Substitutions in a nanobody against a RelE/ParE family toxin

The target is a type II toxin-antitoxin system RelE/ParE family toxin from an Acidobacteriota bacterium.

Target sequence: MSYSLVYLPGAVRDLRKLPEDVAERARRGLERLARDPELGNRLAELLAGFWSYRVGDYRIMYQLRRRELLVLVVMIGHRRAIYERARGPRVSQANLSGSHARPSSPGGAM

Starting nanobody: QVQLVESGGGLVQAGGSLRLSCAASGSISNYLAMGWYRQAPGKQRELVAAITIVGSIKYADSVKGRFTLSRDNAKNTVYLQMNSLKPEDTAVYYCNVGFEDNYWGQGTQVTVSS

The predicted pose of the binder on its target:
């Protein structure tokens, strides 16, 4: 059964900003997601209800609305930019040295 | 870089109000979700309130009707208005933002005295 792709305006802008080779791969990935939306990874906790699909160093972020047969694409972003933005001293895992209990987080600051 | 600056915590008497703020470097529209968690001593961290990129808002049952989450896109800031505070609201409150991974603030103490 094939799902319809719907895009938030920000996701359309994200797609237009991709390098040409990445944009082509992303469009192919989106076609695969329309046929099999569970190819991505389900996110948890604060991000529960969202999915992530890998396209090289980029991620397609989406919601899967099964009853409506929709894949709602909410964002497309570069993994490296996210990691660089996450390196500030505000990360809870830096607090393990005597301040606060914190959740597990992936590899921390990379 | 994502840098979260939390403010607005402090000591307040029961029945009082506080407003927490969390300023994120970069656009709030670049995150899938943003919210607040809290952790009291000896207890597990719990979600207080969250808002997602699609506009949905969730509150913990224990704060529903008393706390209001809002955001100000012009200031890249998310607020938690906490009214009718009770001693059981005493905790460290953490700002949390997420894209694929979650990013946490350093926490701000809220203490509600009888």
């Amino acid at each position: 059964m094939s799902y319809s792709l719907v895009y938030l305006p920000g996701a359309v802008r994200d797609l237009r900003k991709l390098p040409e080779d990445v944009a082509e791969r992303a469009r192919r990935g989106l076609e695969r997601l329309a046929r099999d939306p569970e190819l991505g990874n389900r996110l948890a906790e604060l991000l529960a209800g969202f999915w992530s699909y890998r396209v090289g160093d980029y991620r397609i972020m989406y919601q899967l609305r099964r009853r409506e047969l929709l894949v709602l694409v909410v964002m497309i972003g570069h993994r490296r930019a996210i990691y660089e933005r996450a390196r500030g001293p505000r990360v809870s895992q830096a607090n393990l040295s005597g301040s606060h209990a914190r959740p597990s987080s992936p590899g921390g600051a990379m | 870089q994502v840098q979260l600056v939390e403010s607005g915590g402090g000591l307040v008497q029961a029945g009082g109000s506080l407003r927490l703020s969390c300023a994120a470097s970069g656009s709030i529209s670049n995150y899938l979700a943003m919210g607040w968690y809290r952790q009291a001593p000896g207890k597990q961290r719990e979600l207080v309130a969250a808002i997602t990129i699609v506009g949905s808002i969730k509150y913990a049952d224990s704060v529903k009707g008393r706390f209001t989450l809002s955001r100000d896109n012009a200031k890249n800031t998310v607020y938690l208005q906490m009214n009718s505070l009770k001693p059981e609201d005493t905790a460290v409150y953490y700002c949390n933002v997420g894209f694929e991974d979650n990013y946490w603030g350093q926490g701000t103490q809220v203490t509600v005295s009888s």

Residues are numbered sequentially along each chain, not by an antibody scheme. All structures and binding changes here come from a predictive model, and none is measured at the bench.

The nanobody starts against the target's strands and neighbouring loops. Its Leu32, Thr52 and Ile53 gather around target Phe50, while Ala33, Tyr37 and Asn96 surround target Leu46, with Tyr37 hydrogen bonding to that residue's backbone. In CDR3, Phe99 covers a largely hydrophobic patch, and Glu100 makes a salt bridge with target Arg59 and a hydrogen bond to target Ser52. This is the initial working design, and every substitution is made in the nanobody.

The first design has methionine in place of Ala33, a CDR1 residue resting on target Leu46. Predicted affinity decreases, and the model finds no reliable binding arrangement. The long side chain probably needs more room than Leu46 leaves.

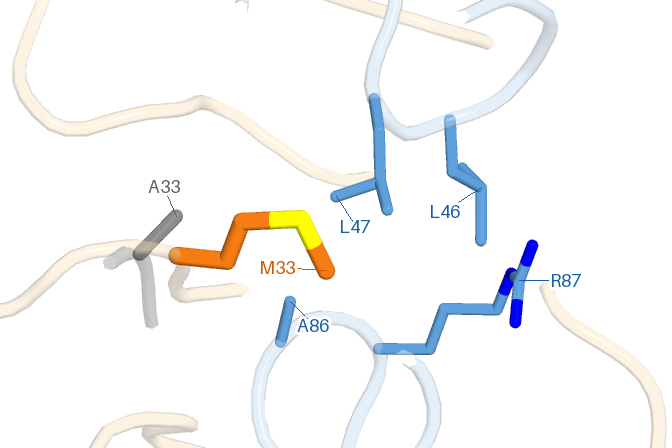
Methionine in place of Ala33 near target Leu46 and Leu47, with the old side chain gray, the new one orange and target residues blue. Each close-up shows one of several predicted models, with close polar atoms joined by dashes; the text follows the consensus of the predictions, so the two can differ.

Serine goes in place of Tyr31, a CDR1 residue that only grazes target Met75. This design is less likely to bind, by the model, and its placement is uncertain. So faint a contact hardly explains the loss, though the ring may help shape the loop.

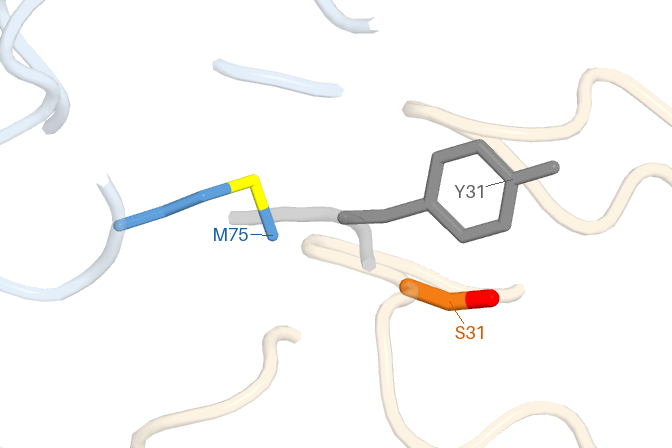
Serine in place of Tyr31, with target Met75.

In CDR2, Val54 lightly brushes target Leu8, Gln63, Leu72 and Val74. With tryptophan in its place, the design is inferior by the score and has no dependable docked position. The large indole may not fit among so many neighbours.

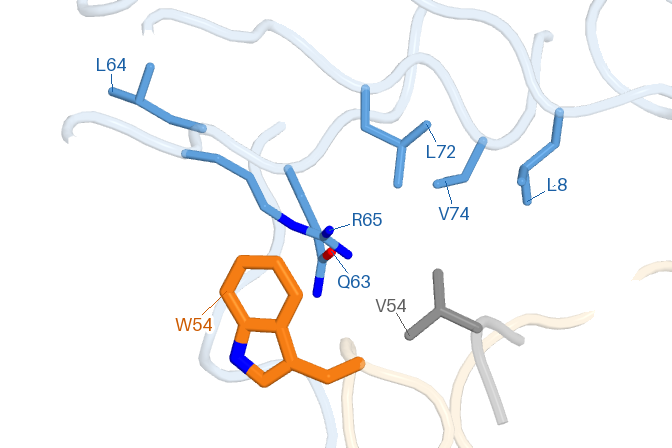
Tryptophan in place of Val54, overlaid on the earlier pose, near target Leu8, Gln63, Leu72 and Val74.

Next is aspartate in place of Asn96, which lies against target Leu46 at the base of CDR3. Predicted affinity falls, and no convincing complex emerges. The two side chains are similar in shape, so the likely cost is a negative charge beside a hydrocarbon.

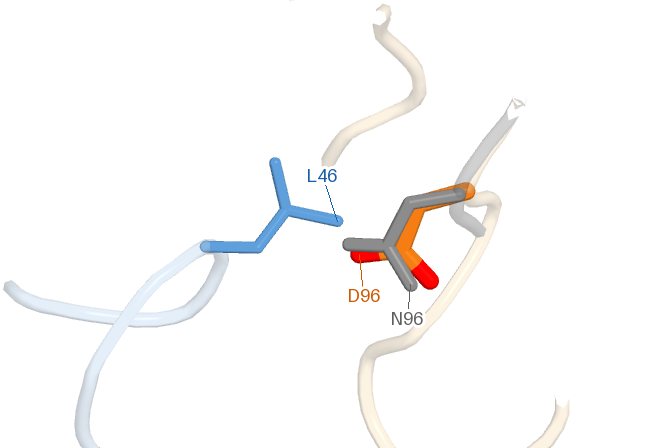
Aspartate in place of Asn96, overlaid on the earlier pose, beside target Leu46.

Phenylalanine in place of Tyr31 removes the hydroxyl from the ring that skims target Met75. Predicted affinity is essentially unchanged, and the working design keeps tyrosine. The nanobody shifts, but the light touch persists. Together with the serine result, this suggests that the ring matters and the hydroxyl does not.

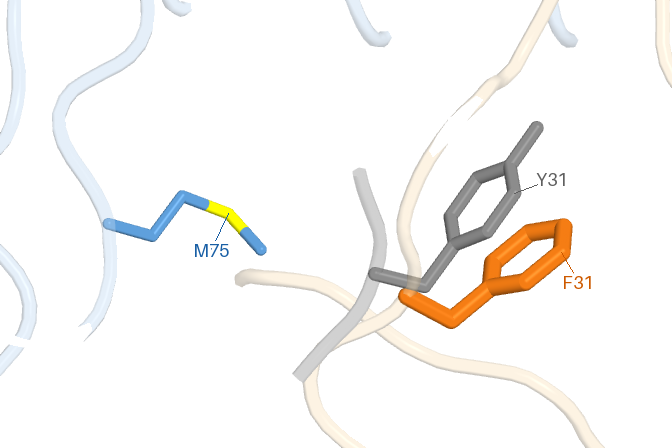
Phenylalanine in place of Tyr31, with target Met75.

Glycine in place of Ala33 takes away the methyl group that meets target Leu46. By the model, binding becomes less likely, and the nanobody has no clear placement. Since methionine also loses, the site seems to call for a small side chain, which may both touch Leu46 and steady the backbone.

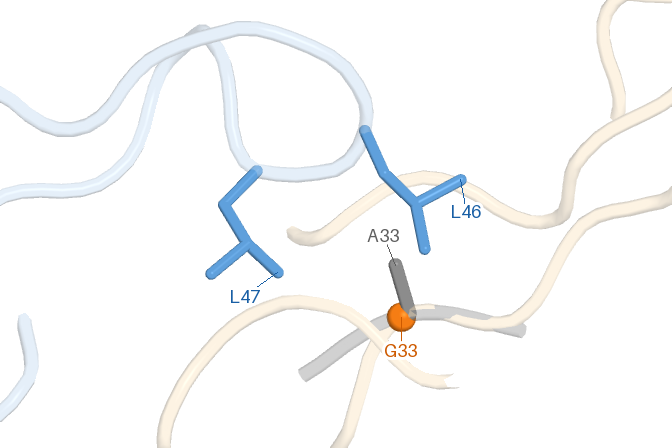
Glycine in place of Ala33, overlaid on the earlier pose, near target Leu46 and Leu47.

Ser29 of CDR1 makes only marginal contact with target Met75. A design with glutamate in its place is about level by the score and is not carried forward. The pose moves and the contact stays marginal, so the charge probably sits mostly in solvent.

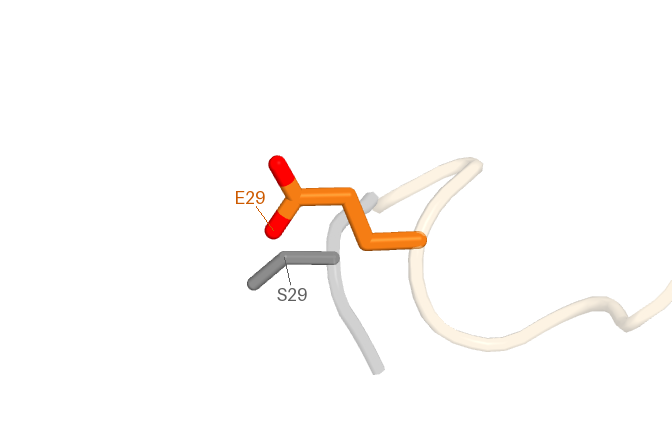
Glutamate in place of Ser29, with no target residue close enough to draw.

Phenylalanine is tried in place of Leu32, the CDR1 residue nestled against target Leu47, Phe50 and Met61. The result is inferior by the score, and the model cannot settle on a complex. A rigid ring may be too bulky for this hydrophobic site.

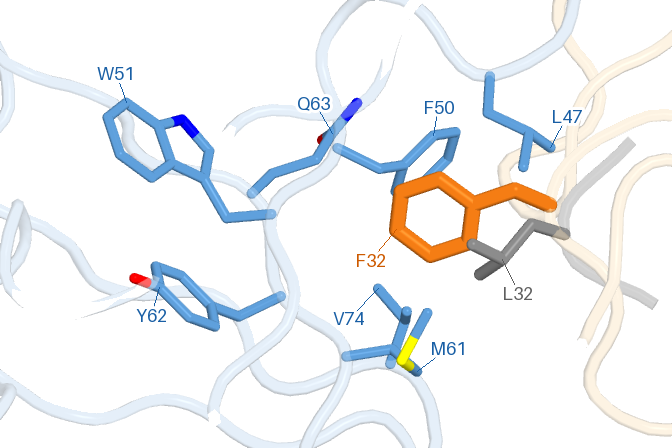
Phenylalanine in place of Leu32, overlaid on the earlier pose, near target Leu47, Phe50 and Met61.

Asparagine goes in place of Phe99, whose ring lies on target Met61, Met75, Gly77 and Ile82. Predicted affinity increases, and this becomes the working design. Of those partners Asn99 keeps only Met75, but the nanobody shifts and its Lys58 gains a hydrogen bond to the backbone of target Glu45. Losing the ring may let the rest of the binding face seat better.

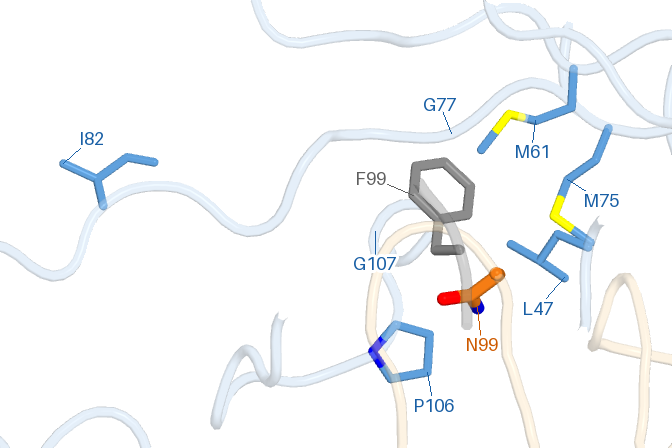
Asparagine in place of Phe99, near target Met61, Met75, Gly77 and Ile82.

With Asn99 present, phenylalanine is again put in place of Leu32, which now reaches target Val74 and Met75 as well as Leu47, Phe50 and Met61. This design is far less likely to bind, by the model, and yields no trustworthy pose. The more enclosed site probably has even less room for a ring.

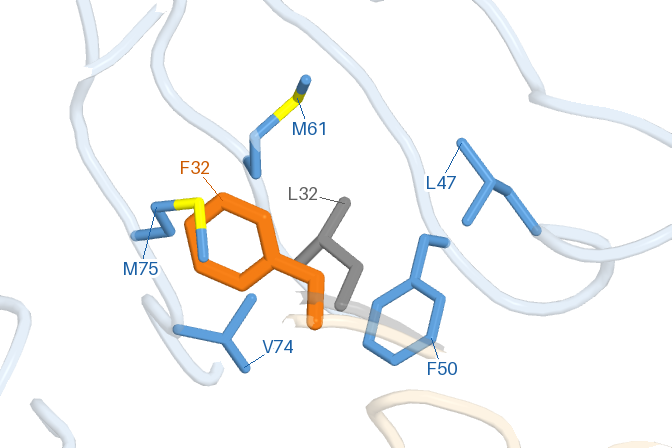
Phenylalanine in place of Leu32, overlaid on the earlier pose, among target Leu47, Phe50, Met61, Val74 and Met75.

Tyrosine in place of Ala33 puts an aromatic group where a methyl meets target Leu46. Predicted affinity decreases. Tyr33 touches both Leu46 and Leu47, and in the shifted pose nanobody Ala50 and Val54 gain contacts with target Leu46 and Phe50, respectively. However, Leu32 leaves target Val74, and Tyr37 and Lys58 lose their hydrogen bonds to the backbone of target Leu46 and Glu45. The ring appears to pry apart more than it adds.

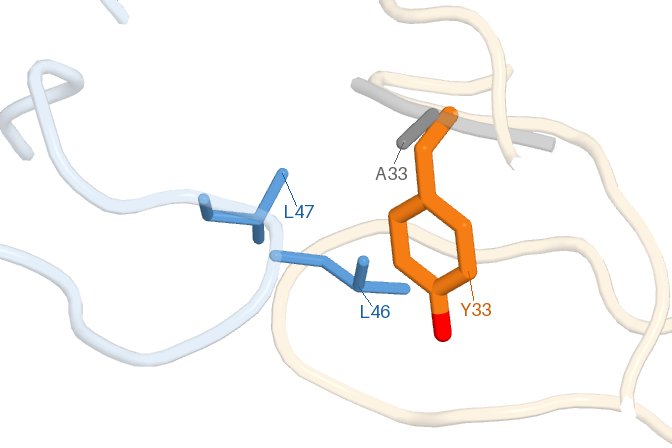
Tyrosine in place of Ala33 near target Leu46 and Leu47, with the old binder overlaid on the new pose.

Ile53 of CDR2 sits against target Leu8, Phe50 and Val74. Phenylalanine in its place is inferior by the score. The nanobody docks differently, with Phe53 on target Leu47, Phe50, Met61, Val74, Met75 and Ala86. The ring may not fit the isoleucine's niche, and its broader contact elsewhere does not compensate.

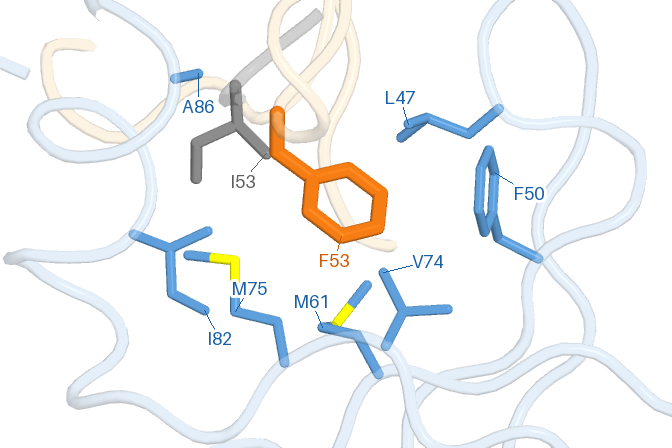
Phenylalanine in place of Ile53 near target Leu47, Phe50, Met61 and Val74, with the old binder overlaid on the new pose.

Valine in place of Ile53 trims one carbon from the side chain touching target Leu8, Phe50 and Val74. Predicted affinity drops sharply. Val53 no longer reaches Leu8, the pose shifts, and Lys58 loses its hydrogen bonds to the backbone of target Glu45 and Ala48. Isoleucine's exact length and shape seem to position CDR2.

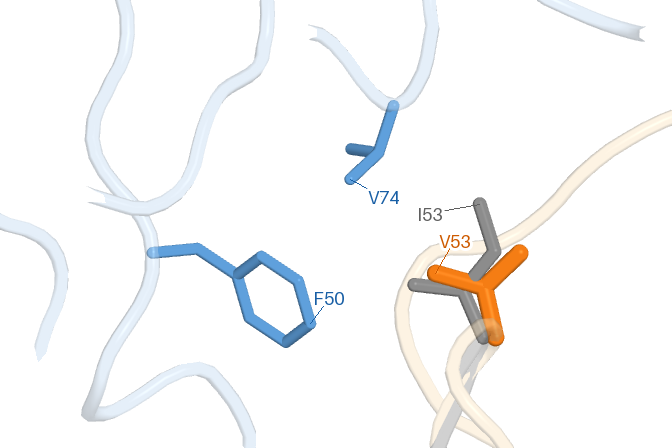
Valine in place of Ile53 near target Phe50 and Val74, with the old binder overlaid on the new pose.

Phenylalanine goes in place of Ala33, next to target Leu46. The model rates this design far less likely to bind and cannot place it with confidence. Crowding is again the likely cause, although the contacts do not explain why it fares worse than tyrosine.

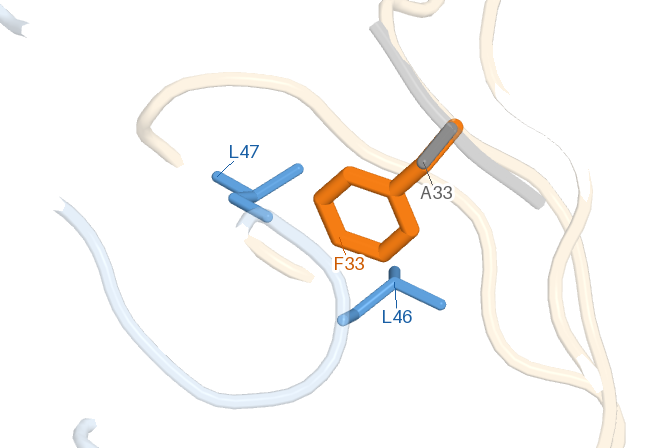
Phenylalanine in place of Ala33, overlaid on the earlier pose, near target Leu46 and Leu47.

Thr52 of CDR2 leans on target Phe50. With isoleucine in its place, the design is markedly inferior by the score, and its docking is unresolved. The extra bulk may crowd Phe50, or the lost hydroxyl may have supported the loop.

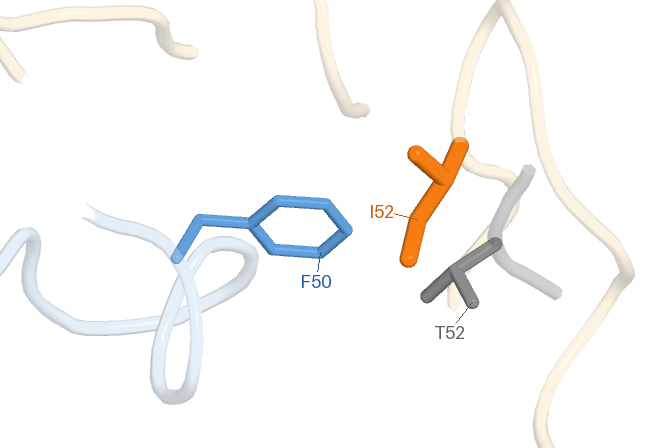
Isoleucine in place of Thr52, beside target Phe50.

Glutamate in place of Lys58 reverses the charge of a CDR2 residue that hydrogen bonds to the backbone of target Glu45 and Ala48. Predicted affinity declines. The nanobody shifts, and Glu58 holds no consistent contact with the target. A carboxylate cannot donate hydrogen bonds to backbone carbonyls, and Glu45 may also repel it.

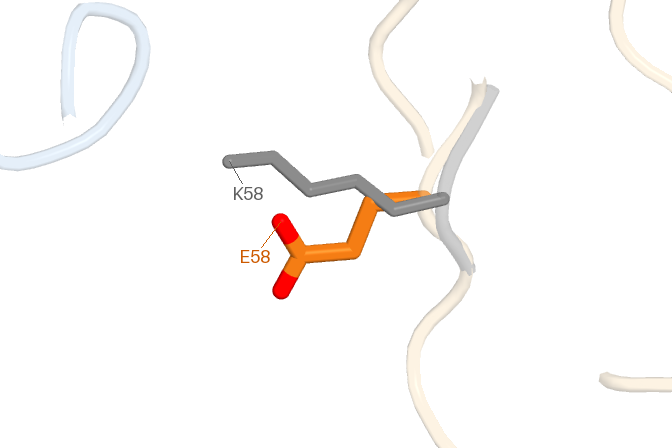
Glutamate in place of Lys58, with the old binder overlaid on the new pose and no target residue close enough to draw.

Valine goes in place of Leu32, amid target Leu47, Phe50, Met61, Val74 and Met75. This design is more likely to bind, by the model, and becomes the working design, keeping Asn99. Val32 retains these partners except Val74, while the pose shifts and Lys58 gives up its bond to target Ala48. Given the losses with phenylalanine, a compact hydrophobic residue probably sits here with less strain.

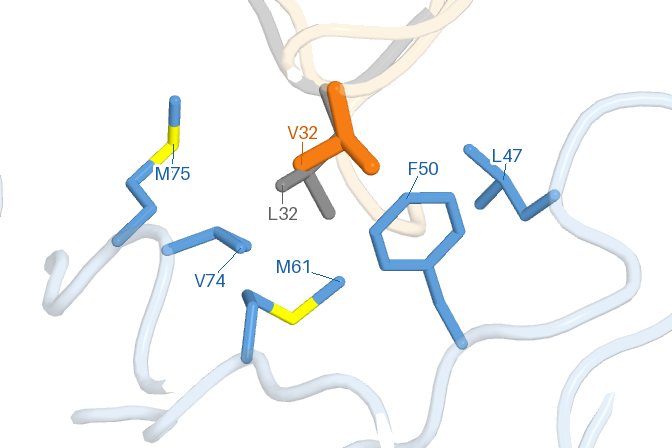
Valine in place of Leu32, among target Leu47, Phe50, Met61, Val74 and Met75.

Asparagine is tried in place of Ile53, which still meets target Leu8, Phe50 and Val74. Predicted affinity decreases steeply, and no credible complex forms in the model. An amide is likely a poor match for these nonpolar side chains.

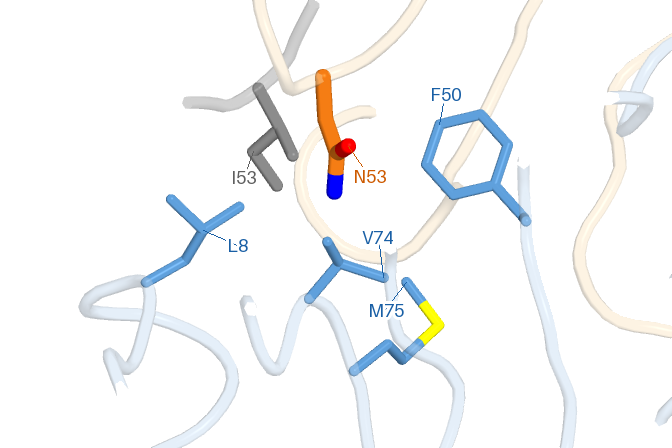
Asparagine in place of Ile53, near target Leu8, Phe50 and Val74.

Arginine goes in place of Lys58, now hydrogen bonded to the backbone of target Glu45. The design is superior by the score, and the substitution is kept. In the shifted pose, Arg58 bonds to the backbone of both Glu45 and Leu46. Its guanidinium offers several donors, which plausibly lets it span neighbouring carbonyls.

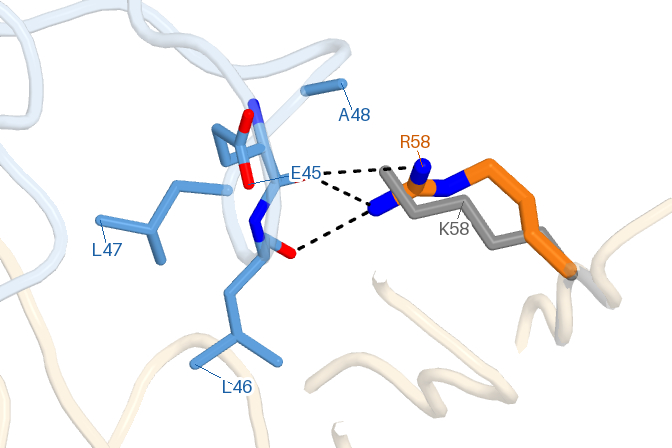
Arginine in place of Lys58 near target Glu45 and Leu46, with the old binder overlaid on the new pose.

The best design overall carries Val32, Arg58 and Asn99. It is far more likely to bind than the start, by the model, and its interface is confidently predicted.

Final nanobody: QVQLVESGGGLVQAGGSLRLSCAASGSISNYVAMGWYRQAPGKQRELVAAITIVGSIRYADSVKGRFTLSRDNAKNTVYLQMNSLKPEDTAVYYCNVGNEDNYWGQGTQVTVSS

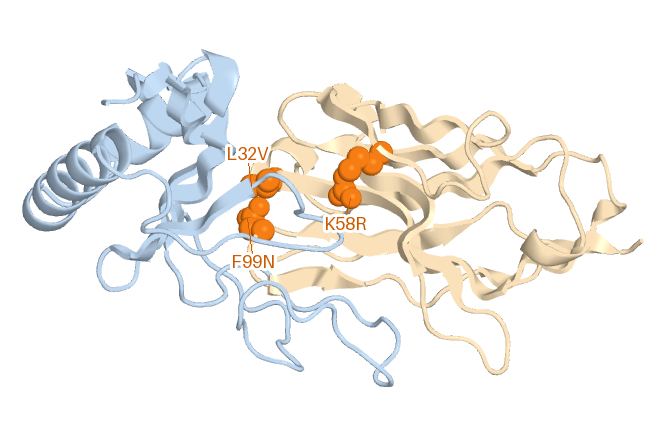
The whole final complex, with the target pale blue, the nanobody pale orange and side chains that differ from the start as orange spheres.

Against this target, the predictions favor closely fitted hydrophobic side chains around its Phe50. Compact valine at nanobody position 32 meets that ring along with target Leu47, Met61, Val74 and Met75. Isoleucine at 53 reaches target Leu8, Phe50 and Val74, with threonine beside it at 52.

At the target's Glu45 and Leu46, the predictions favor alanine at nanobody position 33, neutral asparagine at 96, and a positively charged hydrogen bond donor at 58, where arginine does best. Tyr37 bonds to this same loop and Glu100 keeps its salt bridge with target Arg59, though neither is varied. Position 31 appears to need a ring, while position 99 does better with asparagine than with phenylalanine.

The substitutions to avoid, by the model, are aromatic bulk at 32, 33, 53 or 54, methionine or glycine at 33, isoleucine at 52, a shorter or polar residue at 53, and a negative charge at 58 or 96.